# Side-chain replacements at a nanobody–internalin interface

A phenylalanine in a loop of the target, internalin from Algibacter lectus, sits among the side chains of a 122-residue nanobody. The structures and binding effects described here are all computed, and none has been measured.

Target sequence, possibly a single domain: MDIQTVTVYLNENSIGDNEYAIDSEFGPYQDSNIFNNVEGGLHTIYVRDKNGCGIDSEKISVISIPKFFTPNGDGFNDTWLALGISKEFQTDVSIYIYDRYGKLLNILDPFGPGWDGTFKGYPMPSSDYWYTVDFQELFSQKHRQFKGHFTLKR

Starting nanobody: QVQLVESGGGLVQAGGSLRLSCAASGLTISTYITGWFRQAPGKEREFVAAINTGGSTNYADSVKGRFTISRDNSKNTQYLQMNSLKPEDTAVYYCAARPDDDDYVVIGLGYWGQGTQVTVSS

The two are predicted to dock like this:
């Protein structure tokens, strides 16, 4: 899961036409309460009435699972980790990585630097690897599970 | 016309107790996920407690065993009983409500109250 669609649920005590922005209180603003193609991570939603004053905001967590990483030391995509997980939004988080035969390679710290593509000190080969990500949302208490695979490219 | 109105805040000495109330109008509280957040000066707003439509509760680690969330459906009101208060509990406390739906991407601005100040003196 690479890309998230965010739908903003507005408090009905607002009167007038609202417009919405993500990550900048200065905009750009849009009439739609739907943001497409939002990257994984923590984001802030801003809402303002077109005819009023003041801006309301709310922080949100967007979960994204990278499809690949390149542990070559260039400072880009050098580790693999599920994005958007935060102690502010989730609890009971577990992240497991497996090879194609089901062998457990890593139990990741969800708040650490991510998997560097090694097992017992040895670099793992360029290949596909499999993951599970499990957590409970703090406010809703709903359990979420993500399963899939990603590519280690050297 | 949804309103959430908090009350019950105030000044209390460490070790004391307060009960916060959140009276709802324009929605039926028992059909929403509701809860409490707090924000201390200079800090981000943080989760305190929640109660889901089935009555199950969840708490931040910092308040477990000291705070209890509950509802009185006949008064359309939720409560936060805060016992053994510490100076670290000083914050503005906000009531929140969101629909119980399964689409995690339907998130964002739920309903929020105006907040009530809780001050715990040492």
């Amino acid at each position: 899961m690479d890309i998230q669609t965010v739908t903003v649920y507005l408090n009905e005590n607002s009167i007038g036409d609202n417009e919405y922005a993500i990550d900048s209180e200065f905009g750009p603003y849009q009439d739609s309460n739907i943001f497409n193609n939002v990257e994984g991570g923590l984001h802030t939603i801003y809402v303002r009435d077109k005819n009023g004053c003041g801006i309301d905001s709310e922080k949100i967590s967007v979960i994204s699972i990278p499809k690949f990483f390149t542990p070559n030391g260039d400072g880009f995509n050098d580790t693999w980790l599920a994005l958007g997980i935060s102690k502010e939004f989730q609890t009971d988080v577990s992240i497991y990585i497996y090879d194609r035969y089901g062998k457990l390679l890593n139990i990741l710290d969800p708040f650490g630097p991510g998997w560097d593509g090694t097992f017992k000190g040895y670099p793992m080969p360029s290949s596909d690897y499999w993951y599970t990500v499990d957590f409970q949302e703090l406010f809703s208490q709903k359990h979420r599970q993500f399963k899939g695979h990603f590519t280690l490219k050297r | 016309q949804v309103q959430l109105v908090e009350s019950g805040g105030g000044l209390v000495q460490a070790g004391g107790s307060l009960r916060l109330s959140c009276a709802a109008s324009g929605l039926t509280i028992s059909t929403y996920i509701t809860g409490w957040f707090r924000q201390a000066p200079g800090k981000e707003r943080e989760f305190v407690a929640a109660i889901n439509t089935g009555g199950s509760t969840n708490y931040a680690d910092s308040v477990k065993g000291r705070f209890t969330i509950s509802r009185d459906n006949s008064k359309n009101t939720q409560y936060l009983q805060m016992n053994s208060l510490k100076p670290e509990d000083t914050a503005v406390y906000y009531c929140a409500a969101r629909p119980d739906d399964d689409d995690y991407v339907v998130i964002g601005l739920g309903y929020w109250g105006q907040g009530t100040q809780v001050t715990v003196s040492s």

Numbering is sequential along each chain and follows no antibody scheme. The target's phenylalanine, F139, is surrounded by nanobody I33, F37, F47, A50, A96 and R98, while CDR3 extends across neighboring target strands and loops. Each design makes replacements in the reference, the best nanobody up to that point.

## Around the target's F139 loop

N52Q, in CDR2, is predicted to weaken binding. The asparagine rests against target Q141, whereas the longer glutamine meets S140 and hydrogen-bonds to the F139 backbone. The pose shifts, rearranging CDR3 contacts and breaking the bond from nanobody S56 to target Q141. These losses may outweigh the gains, and N52 stays.

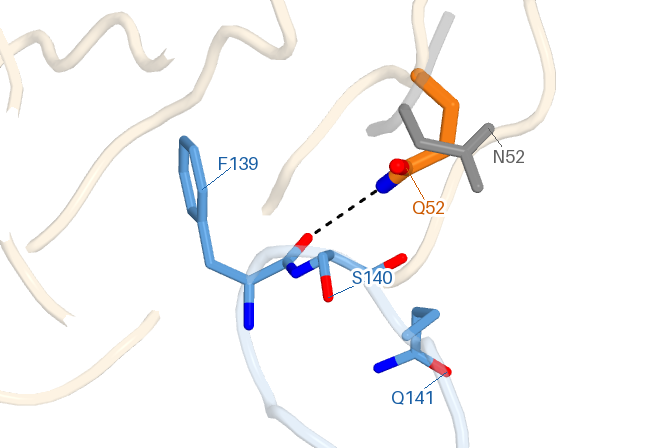
N52Q near target F139, S140 and Q141, with the old side chain gray, the new one orange and target residues blue. These views use one predicted model apiece and draw its polar contacts as dashes; only those that persist from model to model count as bonds in the text.

G110M, in CDR3, comes out ahead in the prediction and becomes the reference. Glycine offers only a backbone hydrogen bond to target E58. Methionine keeps it and adds side-chain contact with E58 and F139, plausibly filling empty space with a flexible, nonpolar group. The pose also shifts, and nanobody I107 trades its backbone pairing with target T7 for one with N11.

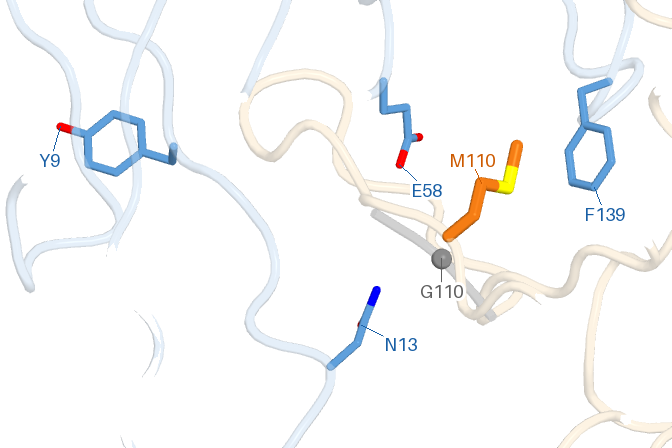
G110M with target Y9, N13, E58 and F139.

T34S, in CDR1, leaves computed binding about the same. Both residues only graze target F139, so threonine's extra methyl group appears to add little. The reference is unchanged.

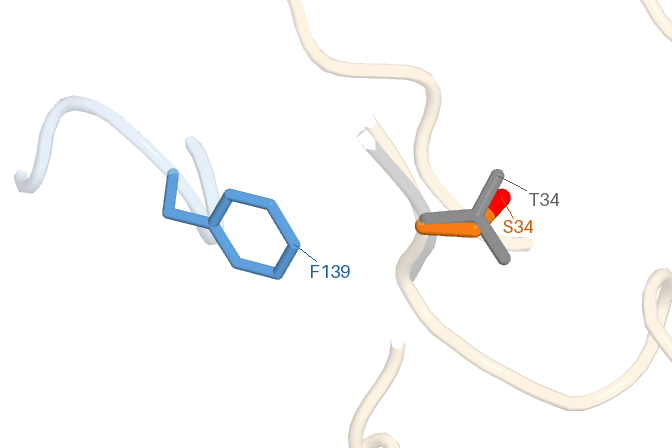
T34S beside target F139.

## CDR3 and the residues flanking F139

D102F/L109F, both in CDR3, is predicted to destabilize the complex severely and is dropped. In the reference, D102 forms a salt bridge with target K142 and a backbone hydrogen bond to R144, while L109 nestles against target L10, I45 and E58. The variant has no reliable modelled pose. Lost charge pairing or crowding by a ring could be responsible, but the two replacements cannot be separated.

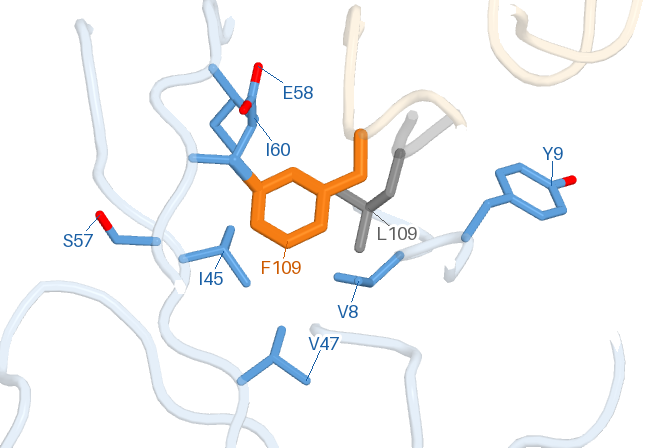
L109F with target V8, Y9, I45, V47, S57, E58 and I60.

With L109Y alone, computed binding goes down, so leucine stays. Tyrosine gives up leucine's contacts, including a backbone hydrogen bond to target N13, and lies against V47 and D56 instead. Nanobody M110 also loses side-chain contact with target E58, and W112 loses its hydrogen bond to that residue. The larger, rigid ring seems to unsettle its neighbors.

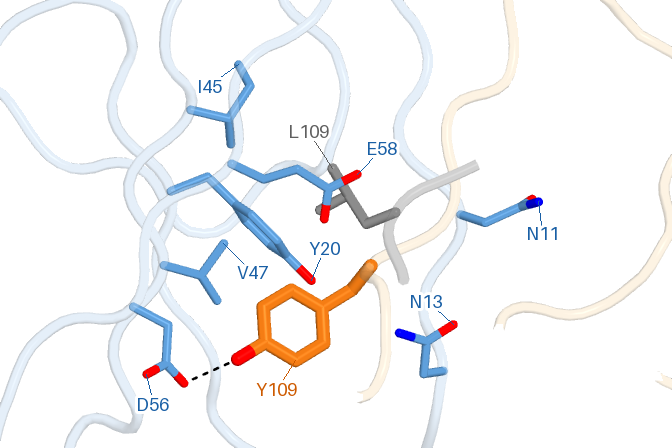
L109Y with target N11, N13, Y20, I45, V47, D56 and E58.

G35R, in CDR1, falls far behind in the prediction and is discarded. The glycine lies at the edge of contact with target F139, and the arginine variant yields no dependable pose. A long, charged side chain probably cannot fit in the largely nonpolar space around the ring.

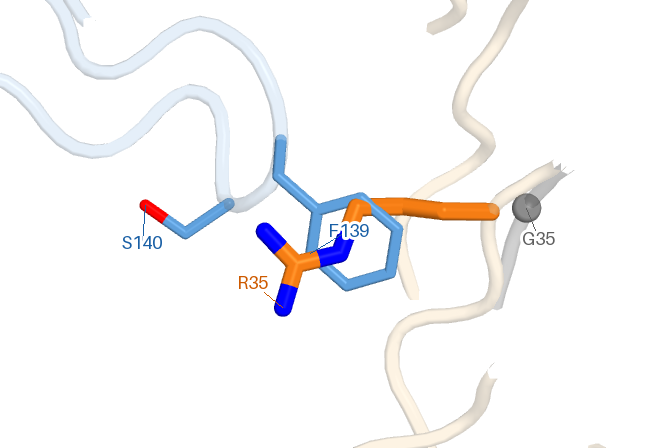
G35R laid onto the earlier design's pose, with target F139 and S140.

M110P is predicted to weaken binding, and methionine is retained. Proline still touches target E58 but has no backbone NH to donate, and the hydrogen bond made by both glycine and methionine disappears. Contact with target F139 goes too, as does that between nanobody L109 and target I45. The position appears to benefit from both a backbone donor and side-chain reach.

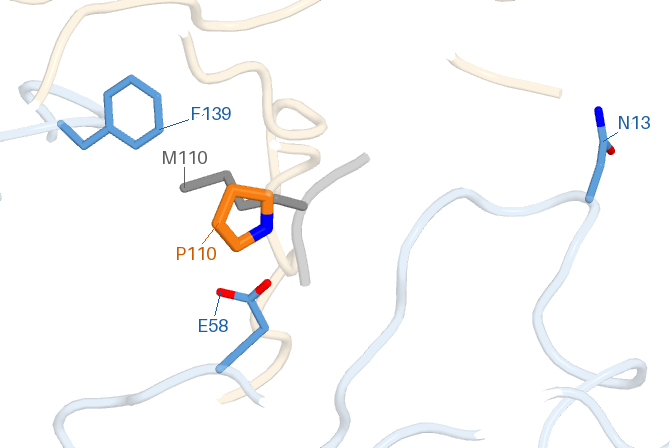
M110P with target N13, E58 and F139.

Computed binding drops sharply with I33Y/R98F, which is not carried forward. In the reference, I33 of CDR1 contacts target F139 and S140, and R98 of CDR3 also lies against F139. No trustworthy pose emerges for the variant. Added rings may overfill this enclosure, though neither replacement can be blamed individually.

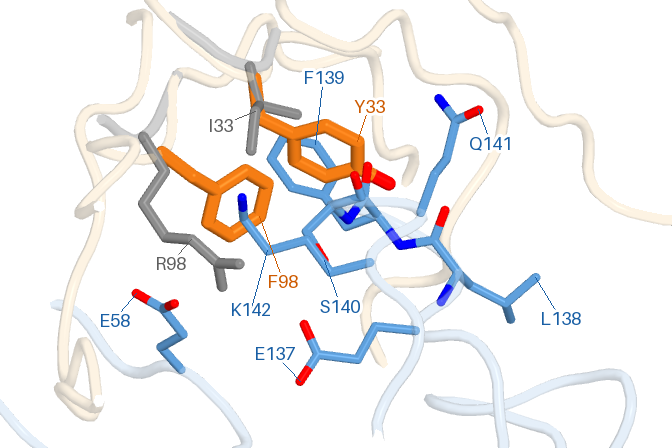
I33Y/R98F laid onto the earlier design's pose, with target E58, E137, L138, F139, S140, Q141 and K142.

## The middle of CDR3

V105N is predicted to stabilize the complex and becomes the reference. Valine touches target Y9, whereas asparagine, in a shifted pose, meets Q4 and pairs backbone to backbone with I63. Nanobody Q1 and V2 now reach target E12, and P99 takes up contact with Y9, although N52 loses target Q141. The benefit may come from this overall rearrangement more than from the amide side chain itself.

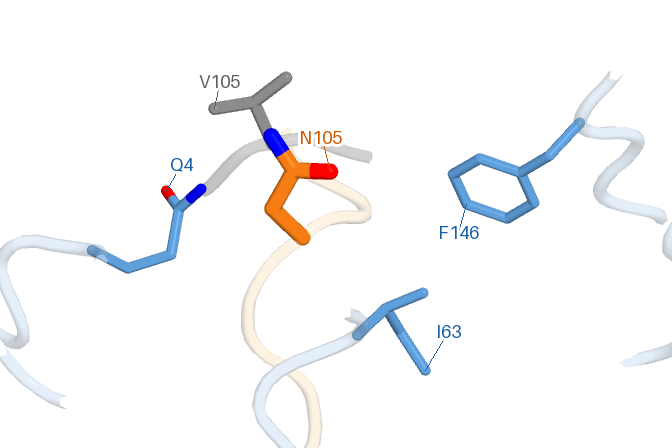
V105N with target Q4, I63 and F146, the old binder laid onto the new pose.

D101E comes out behind in the prediction, so aspartate remains. D101 hydrogen-bonds through its backbone to target K142, while glutamate instead touches and hydrogen-bonds to N11. The pose shifts again, and despite new bonds elsewhere, the nanobody's recently gained contacts with target E12 and Y9 through Q1, V2 and P99 are lost. With charge unchanged, the extra length seems to favor a poorer loop arrangement.

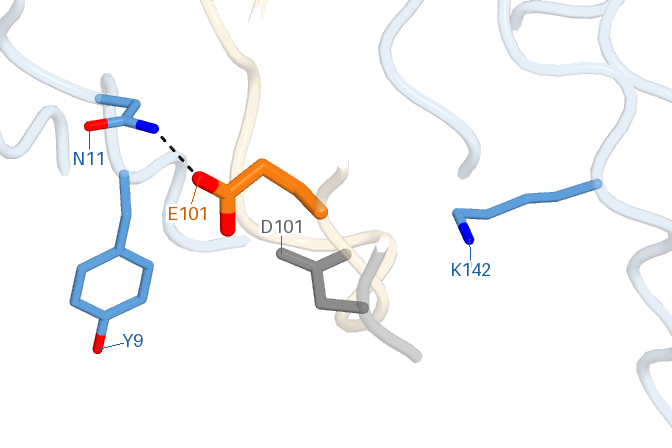
D101E with target Y9, N11 and K142.

R98Q/N105Y is predicted to strengthen binding, and both replacements enter the reference. Glutamine maintains arginine's contact with target F139 without the positive charge. Tyrosine keeps the Q4 contact and I63 backbone pairing, and adds packing against target I63 and F146, nonpolar surfaces well suited to a ring. Nanobody D102 also gains a salt bridge with target R144. The added packing is a plausible cause, but neither replacement is tested alone.

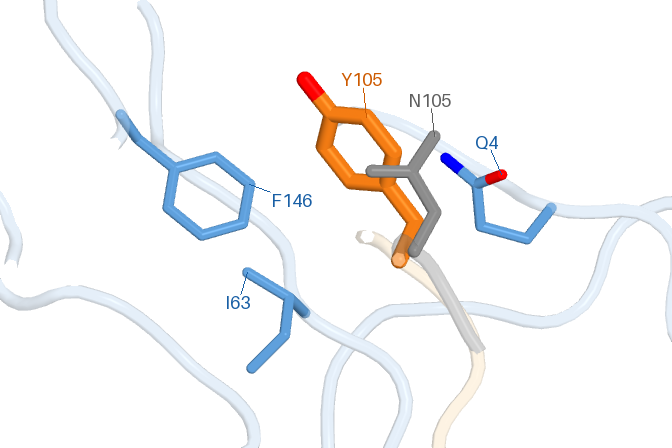
N105Y with target Q4, I63 and F146.

## The rim of the F139 site and the Q4–I63–F146 patch

T34S, repeated in this reference, again has no appreciable effect on predicted binding and is not kept. Serine, like threonine, is marginal to target F139. Nanobody A96 loses its contact with that ring, at no evident cost.

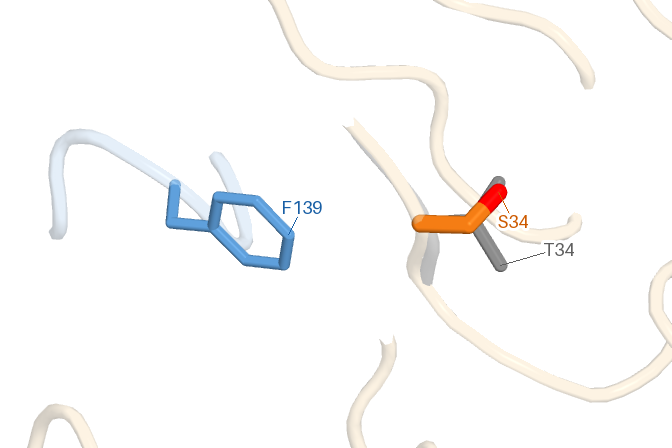
T34S next to target F139.

With Y105R, computed binding goes down, and tyrosine stays. Arginine forms a salt bridge with target D2 and preserves the Q4 and F146 contacts and the backbone pairing, but its side chain no longer covers I63. The new charge pair apparently does not repay the lost aromatic packing.

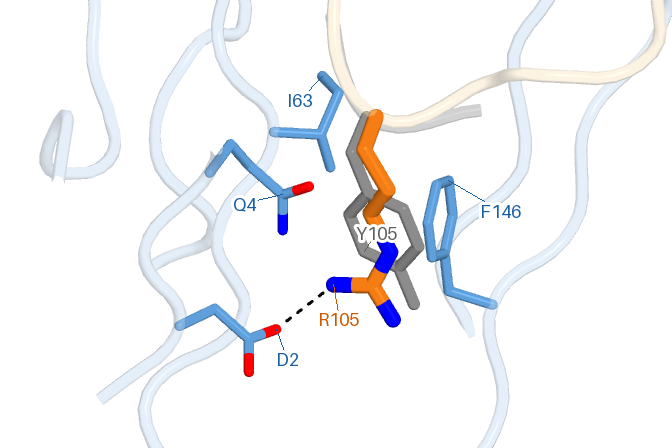
Y105R with target D2, Q4, I63 and F146.

I51L, in CDR2, comes out level in the prediction, leaving the reference as it is. Either isomer only brushes target Q141, so the change in branching probably goes unfelt at the interface.

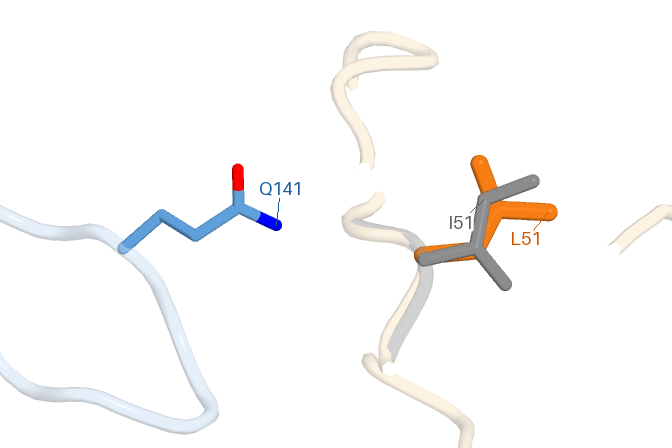
I51L near target Q141.

I51V/Y105S is predicted to destabilize the complex and is set aside. Position 51 remains peripheral to target Q141. Serine hydrogen-bonds to target Q4 and keeps the backbone pairing, but loses the side-chain contacts with I63 and F146. Nanobody D102 gains a salt bridge with target K142, and V106 gains contact with I60. Losing the ring is the likelier cause of the decline, though I51V may contribute.

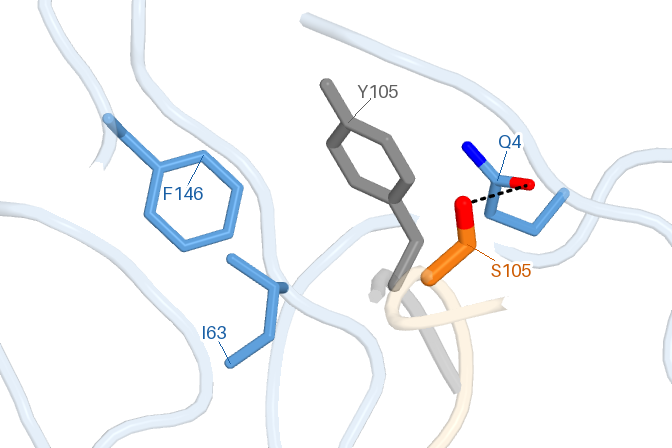
Y105S with target Q4, I63 and F146.

## The resulting complex

The best design overall carries R98Q/V105Y/G110M. It comes out far ahead of the starting nanobody in the prediction, and its interface is modelled with confidence.

Final sequence: QVQLVESGGGLVQAGGSLRLSCAASGLTISTYITGWFRQAPGKEREFVAAINTGGSTNYADSVKGRFTISRDNSKNTQYLQMNSLKPEDTAVYYCAAQPDDDDYYVIGLMYWGQGTQVTVSS

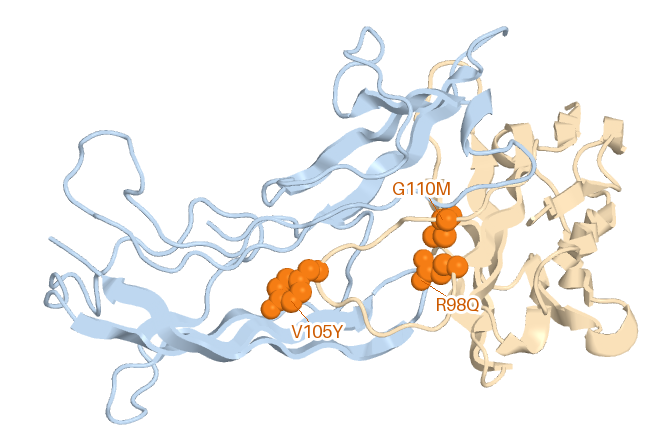
The whole final complex, with the target pale blue, the binder pale orange and side chains that differ from the start as orange spheres.

## What the target favors in a binder

The predictions favor a close, mostly nonpolar enclosure for target F139, formed by nanobody I33, F37, F47, A50, A96, Q98 and M110. Methionine suits position 110 because it reaches the ring while keeping a backbone hydrogen bond to target E58, which nanobody W112 also engages.

Along CDR3, they favor tyrosine at 105, covering target Q4, I63 and F146, and leucine at 109. Nanobody Y105 and I107 pair with the target backbone at I63 and S61, respectively. Aspartates at 100 and 102 complement target K142 and R144, although their individual contributions are not isolated. The shorter side chains are preferred in the comparisons of D101 with glutamate and N52 with glutamine.

Conservative replacements at 34 and 51 offer no predicted gain. The predictions argue against arginine at 35, proline at 110, tyrosine at 109, and the paired aromatic replacements at 33/98 and 102/109. They also disfavor trading the ring at 105 for a salt bridge or a small hydrogen-bonding side chain.